Mutants of a minibinder against a DUF167 protein

The target is a DUF167 domain-containing protein from Candidatus Saccharibacteria.

Target sequence: MRITVYLKPGSKRGDMVVENADGSLTIFTKEPAIDGRANAAAIQLAAAHMGVAKTRVVLLRGRTARRKVFEISD

Starting binder sequence: HLHEYEEEFADIVRIILRRIEEATRLSQLYRTRRMTKTILRIFNFNEAEKEVLRALIRMAEEKIREARRMMQ

A model of the two together, with the target as the first chain:
Amino acid sequence: MRITVYLKPGSKRGDMVVENADGSLTIFTKEPAIDGRANAAAIQLAAAHMGVAKTRVVLLRGRTARRKVFEISD
Amino acid sequence: HLHEYEEEFADIVRIILRRIEEATRLSQLYRTRRMTKTILRIFNFNEAEKEVLRALIRMAEEKIREARRMMQ
Repeated sequence: MRITVYLKPGSKRGDMVVENADGSLTIFTKEPAIDGRANAAAIQLAAAHMGVAKTRVVLLRGRTARRKVFEISD
Repeated sequence: HLHEYEEEFADIVRIILRRIEEATRLSQLYRTRRMTKTILRIFNFNEAEKEVLRALIRMAEEKIREARRMMQ
């Protein structure tokens, strides 16, 4: 299963997952977009939101882009 | 920095408003109301921002009432 994620790094308010109208996620994280920190936080937050183990969530596309595609493995 | 903070709030508002506007089922409106209440509880907002979020909750509630009335 694939989901689109819009990542907002460096949030001053903290970590939050918000469901968009179209079923994609907007993920806010306090982590900066440095050394993959924001991406790692997004994976963990998406996994928690979906109720799945972190290891089942893989960043497929958008490593350096705001719009990302995550894959949830079986 | 204030610019990024204001953009974040604007993004949150835009997501909620779009969910209210695009909802075609009562369950989507109830979910939006619950999500907005959770956001208000979890994130730190100033009083003006809280007032906007409360207004969005009221908008969702009004649309719920209208949709229920149209089903009867």

All structures and binding outcomes here are computed estimates, and none has been checked by experiment.

What is the expected binding outcome of I15A with F45E? In the starting binder, the first parent, I15 in helix 1 rests on target V18 and T26, and loop residue F45 lies against target R13. Probably greatly diminished binding. A15 only grazes target V18 and N20, and E45 makes no lasting contact. Lost hydrophobic packing is the likely cause, though either mutation could be responsible.

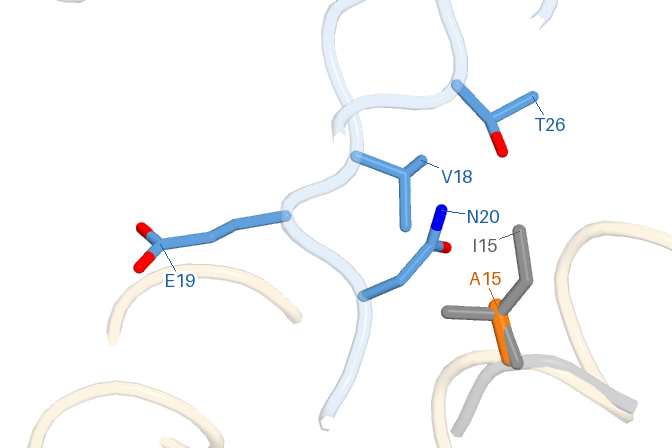
I15A near target V18, E19, N20 and T26, with the old side chain gray, the new one orange and target residues blue. The close-ups each come from a single predicted structure, whose polar contacts are dashed; the description keeps to bonds found in a majority of the models.

How does a mutant with Y5E and E22V, both in helix 1, fare against the parent? Y5 touches target K12 and R13 and hydrogen-bonds to the latter, while E22 just brushes target A21. It is predicted to fare better and becomes the parent. E5 still touches K12 and has a backbone hydrogen bond with R13, and V22 stays marginal. An acid may suit these two basic target residues, but its effect is not isolated.

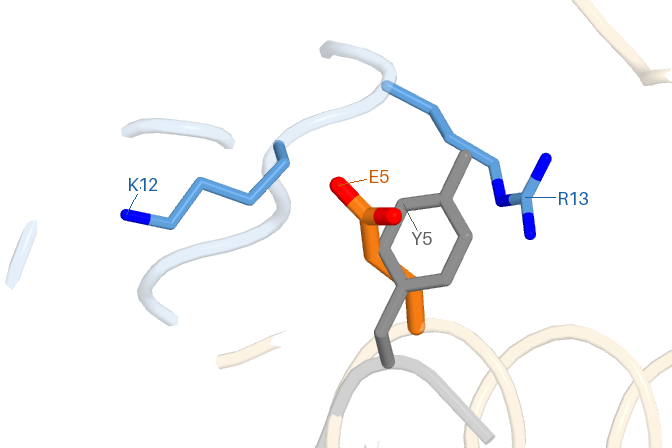
Y5E beside target K12 and R13.

Does the binder hold on as well with F9L and I64M? F9 in helix 1 hardly reaches target R13, and I64 in helix 3 has no stable target contact. Yes, about as well in the model, and the parent is kept. L9 and M64 are just as uninvolved, which probably explains the tolerance.

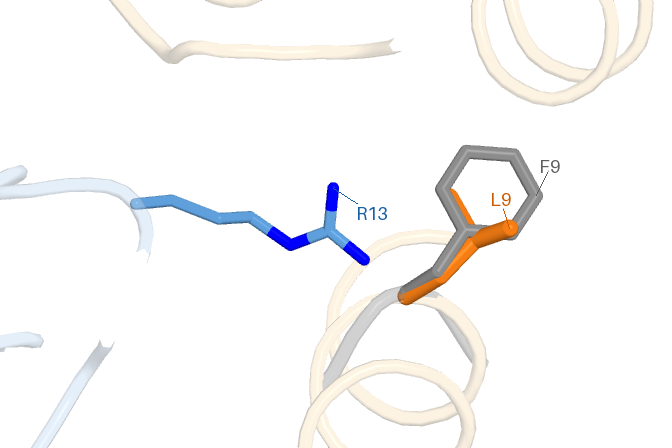
F9L beside target R13.

What is the outcome of M35A, which trims a helix 2 side chain lying against target V18 and E19? No meaningful shift is predicted, and M35 stays. A35 loses those contacts, while binder D11 picks up target F28. The methionine's packing appears dispensable.

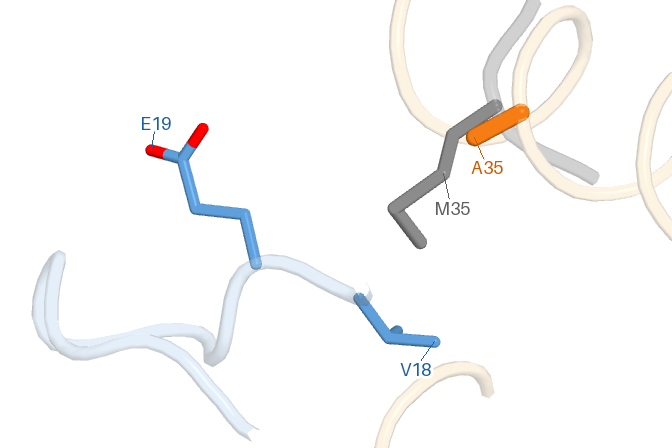
M35A with target V18 and E19.

Does R19Q make binding tighter or looser? Binder R19 in helix 1 forms a salt bridge with target E19, hydrogen-bonds to its backbone and touches target A21. Much looser, by prediction, so R19 stays. Q19 keeps the hydrogen bond and the A21 contact but is neutral, suggesting that positive charge near target E19 matters.

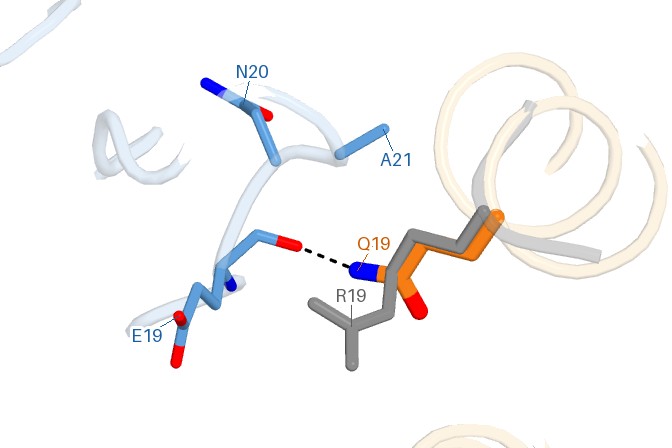
R19Q with target E19, N20 and A21.

What should be expected of F43T, in the binder's loop, where the ring covers target R13, G14, D15 and M16? Binding is predicted to be about unchanged, and the parent stands. T43 still meets R13 and M16, although binder E8 loses its salt bridge with R13. Neither the ring nor that bridge seems essential.

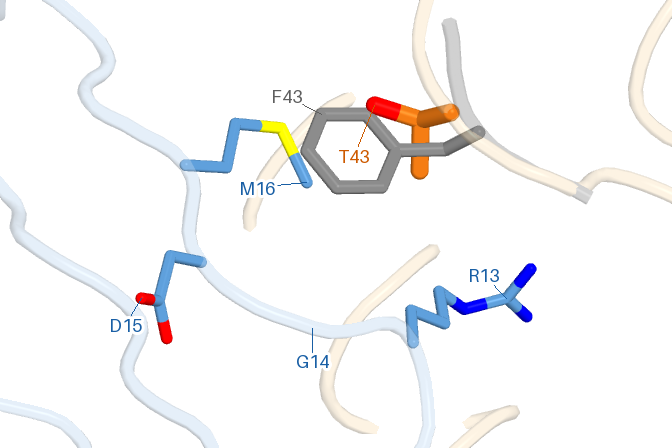
F43T with target R13, G14, D15 and M16.

How does the mutant combining E8D and E49D compare? E8 in helix 1 hydrogen-bonds to target S11 and touches target R13 and F28, and both it and E49 in helix 3 form salt bridges with R13. It fares far worse in the model and is dropped. D49 keeps its bridge. D8 retains S11 and F28 but lets go of R13, as does the backbone of binder N44. With charge unchanged, the shorter reach of aspartate is a plausible cause, at either position or both.

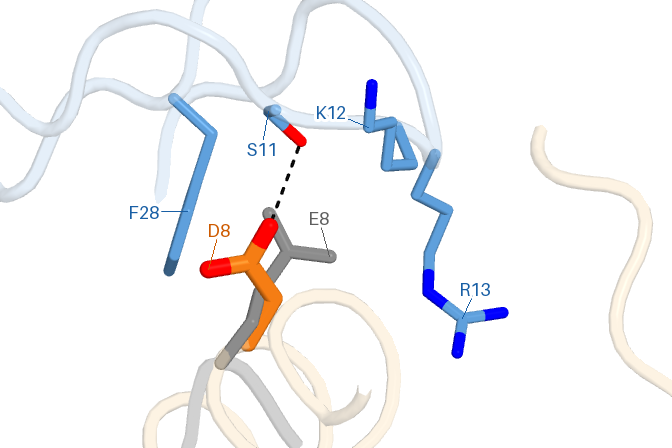
E8D among target S11, K12, R13 and F28.

Is the binder's hold preserved with D11F and R31Q? D11 in helix 1 forms a salt bridge with target K8, and R31 in helix 2 forms one with target E19. No, it is predicted to hold on less well, and the parent remains. F11 lies against target K8 and T26, and Q31 has no lasting contact. The new packing apparently cannot replace the charge pairs, though their separate worth is unknown.

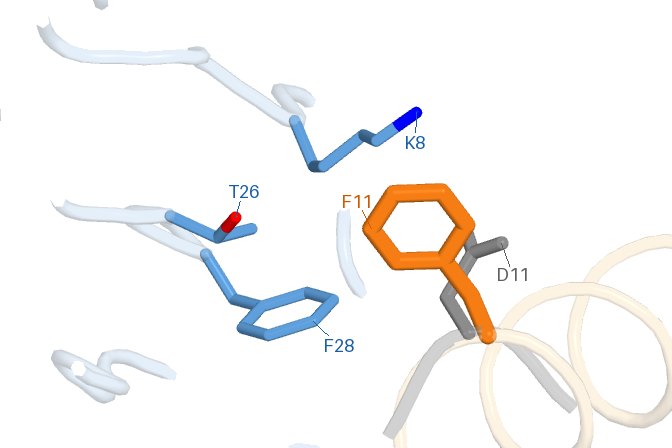
D11F with target K8, T26 and F28.

What comes of E4Q in helix 1 and A67V in helix 3, where neither original residue has a stable target contact? A predicted improvement, and this mutant becomes the parent. Q4 hydrogen-bonds to the backbone of target P9 and G10, while V67 stays out of contact. An amide can donate hydrogen bonds that glutamate cannot, which may explain the gain, although V67 could contribute indirectly.

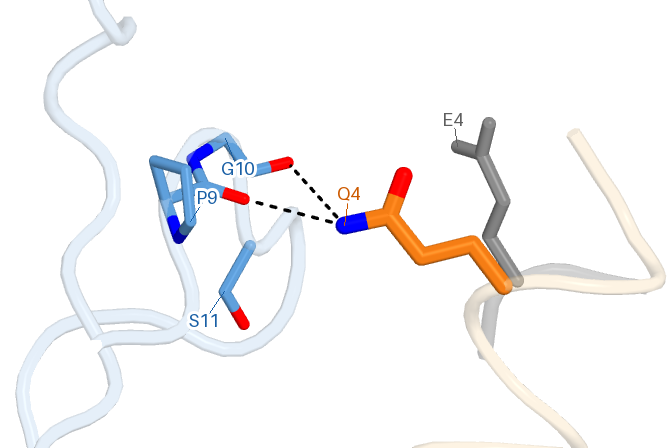
E4Q beside target P9, G10 and S11.

Does the binder attach more tightly or more loosely with R18Y, at a helix 1 position that only skims target A21? Neither; modelled binding is about the same, and R18 is kept. Y18 settles against A21, while binder R19 loses contact with target N20, so the small changes may offset each other.

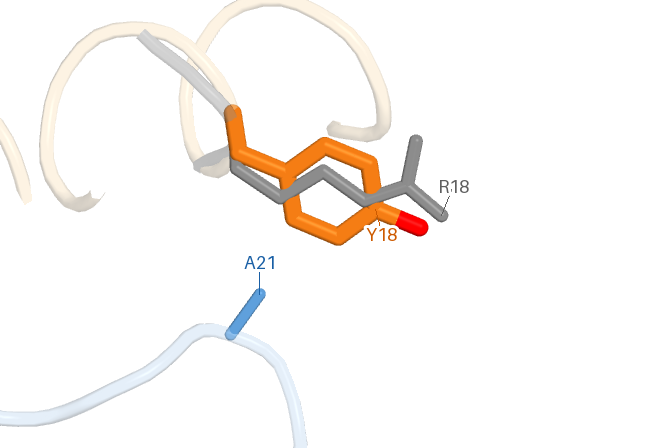
R18Y beside target A21.

What is the expected outcome of R19Q in the current parent, where binder R19 hydrogen-bonds to the backbone of target E19 and touches target N20 and A21? Probably much diminished binding again, so it is set aside. Q19 keeps the hydrogen bond and A21, but binder R31 and M35 lose target E19, and binder I39 loses target V18. R19 has no salt bridge in this parent, so its charge may help through broader attraction that steadies the patch.

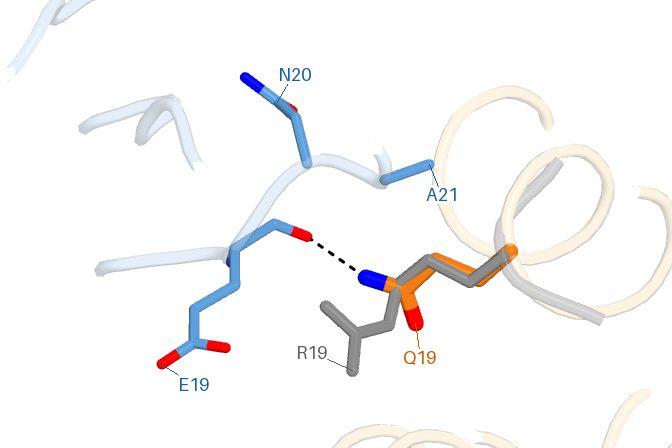
R19Q near target E19, N20 and A21.

How does F43G fare, removing the loop side chain that now touches target R13, G14, D15, M16 and F28? It is computed to fare better and becomes the parent. G43 only brushes R13 and M16, but neighboring binder N44 gains a hydrogen bond to the backbone of target K12 and a backbone-to-backbone bond with R13. Binder E8 trades its R13 salt bridge for packing. Glycine's flexibility may let the loop fit the target in a way that phenylalanine and threonine do not.

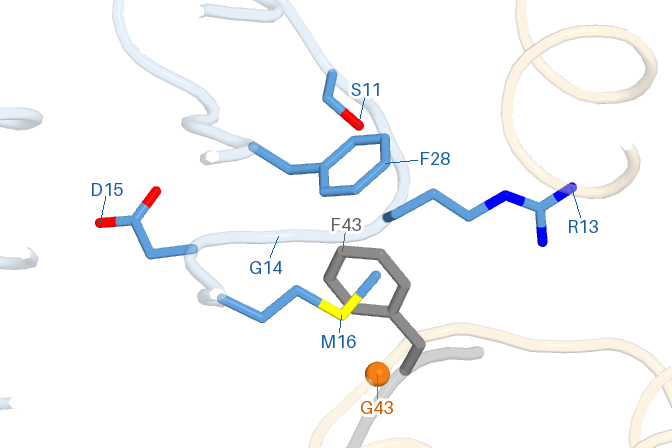
F43G with target S11, R13, G14, D15, M16 and F28.

Does the N44R mutant hold on as well as its parent? Loop residue N44 hydrogen-bonds to the backbone of target K12, touches target R13 and bonds to it through its own backbone. Yes, about as well by prediction, and N44 stays. R44 loses the K12 bond but keeps the R13 contacts, suggesting that this position works mainly through its backbone.

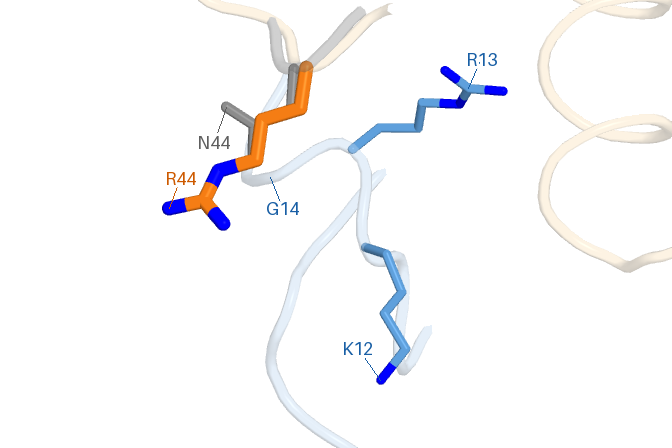
N44R beside target K12, R13 and G14.

What is the outcome of F45Q, replacing the loop ring that lies against target R13? A predicted reduction in binding, so F45 is retained. Q45 scarcely reaches R13, and contacts shift elsewhere, with binder E8 slipping off R13 and binder N44 losing target K12. A flat aromatic ring probably supports the arginine better than a flexible polar chain, consistent with the earlier mutant containing F45E.

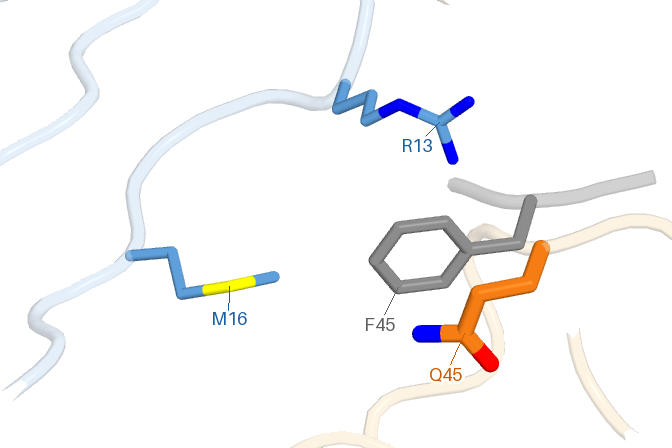
F45Q with target R13 and M16.

Do D11V and E49Q together tighten or loosen binding? Binder D11 forms a salt bridge with target K8, and binder E49 with target R13. They loosen it in the model, and neither is kept. V11 merely grazes target F28, and Q49 hardly meets R13. Losing acidic partners for the target's basic residues is the likely cost, though it cannot be assigned to one mutation.

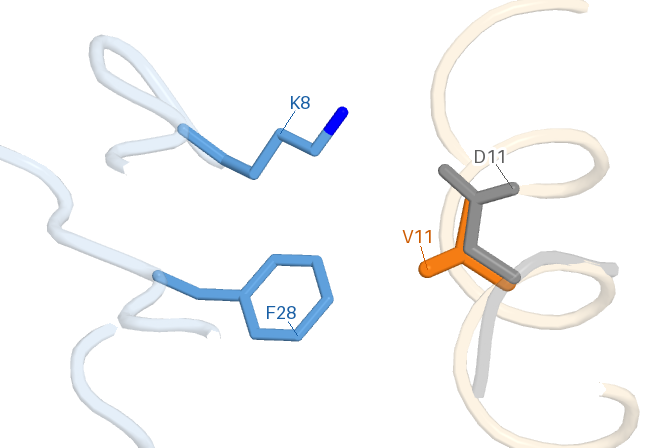
D11V with target K8 and F28.

What is expected of E6K with R19K, both in helix 1? E6 lightly touches target R13, while R19 bonds to the backbone of target E19 and rests on target A21. Predicted binding is about unchanged, and the parent stands. K6 remains peripheral, while K19 lies along target E19, N20 and A21 and forms a salt bridge with E19. The contrast with glutamine supports a role for positive charge at binder position 19.

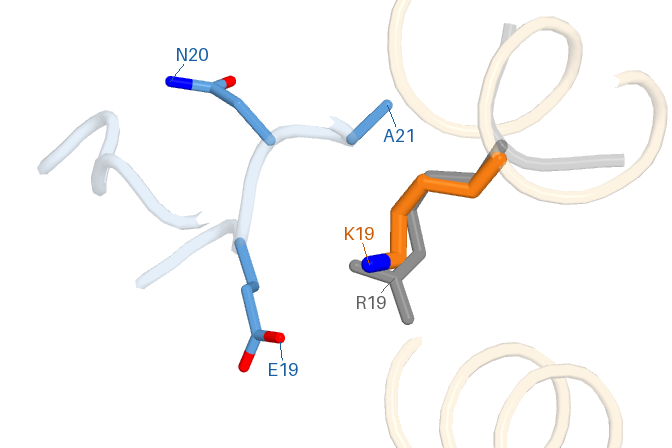
R19K with target E19, N20 and A21.

How does the binder fare with E8Y and I39A? E8 hydrogen-bonds to target S11 and nestles against target S11, R13 and F28, while I39 in helix 2 touches target V18. It is predicted to fare far worse and is dropped. The mutant cannot be placed reliably on the target, so no contacts explain the result. Tyrosine may crowd the site, alanine may remove useful packing, or both.

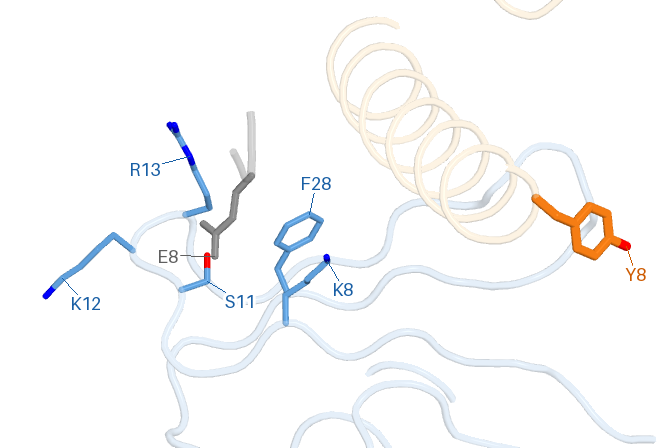
E8Y laid onto the parent's pose, with target K8, S11, K12, R13 and F28.

The best design overall is the F43G mutant, which also carries E4Q, Y5E, E22V and A67V. It is predicted to bind far better than the start, with a confidently modelled interface.

Final binder sequence: HLHQEEEEFADIVRIILRRIEVATRLSQLYRTRRMTKTILRIGNFNEAEKEVLRALIRMAEEKIREVRRMMQ

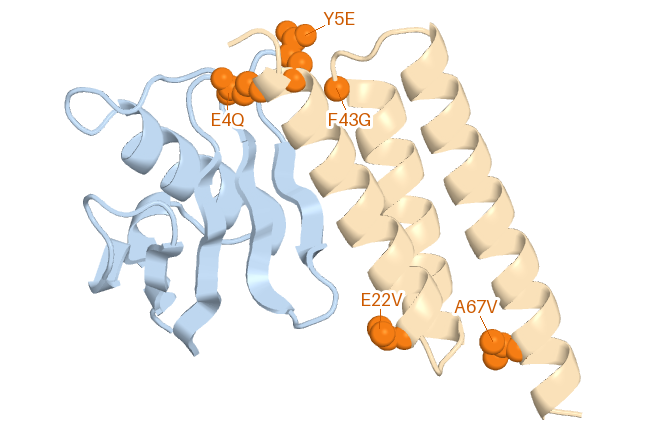
The final complex, with the target pale blue, the binder pale orange and side chains that differ from the start as orange spheres.

The predictions favor a binder that surrounds the target loop from S11 to R13. That means glutamate at binder positions 5, 8 and 49, an aromatic ring at 45, and glycine at 43 next to the backbone hydrogen bonds of 44. Glutamine at 4 belongs to a favorable pair, although its hydrogen bonds are not among the final contacts. Along the target's strands, the favored design offers D11 to target K8, hydrophobic residues at 12, 15, 39 and 42 to target M16, V18 and F28, and positive charges at 19 and 31 to target E19. Binder positions 18, 35 and 44 tolerate the substitutions tried.

The clearest things to avoid, by prediction, are glutamine in place of the basic residue at binder position 19 or of the ring at 45. Paired mutations also argue, less directly, against shortening the acids at 8 and 49, neutralizing 11, 31 or 49, putting a bulky ring at 8, and trimming 15 or 39 to alanine.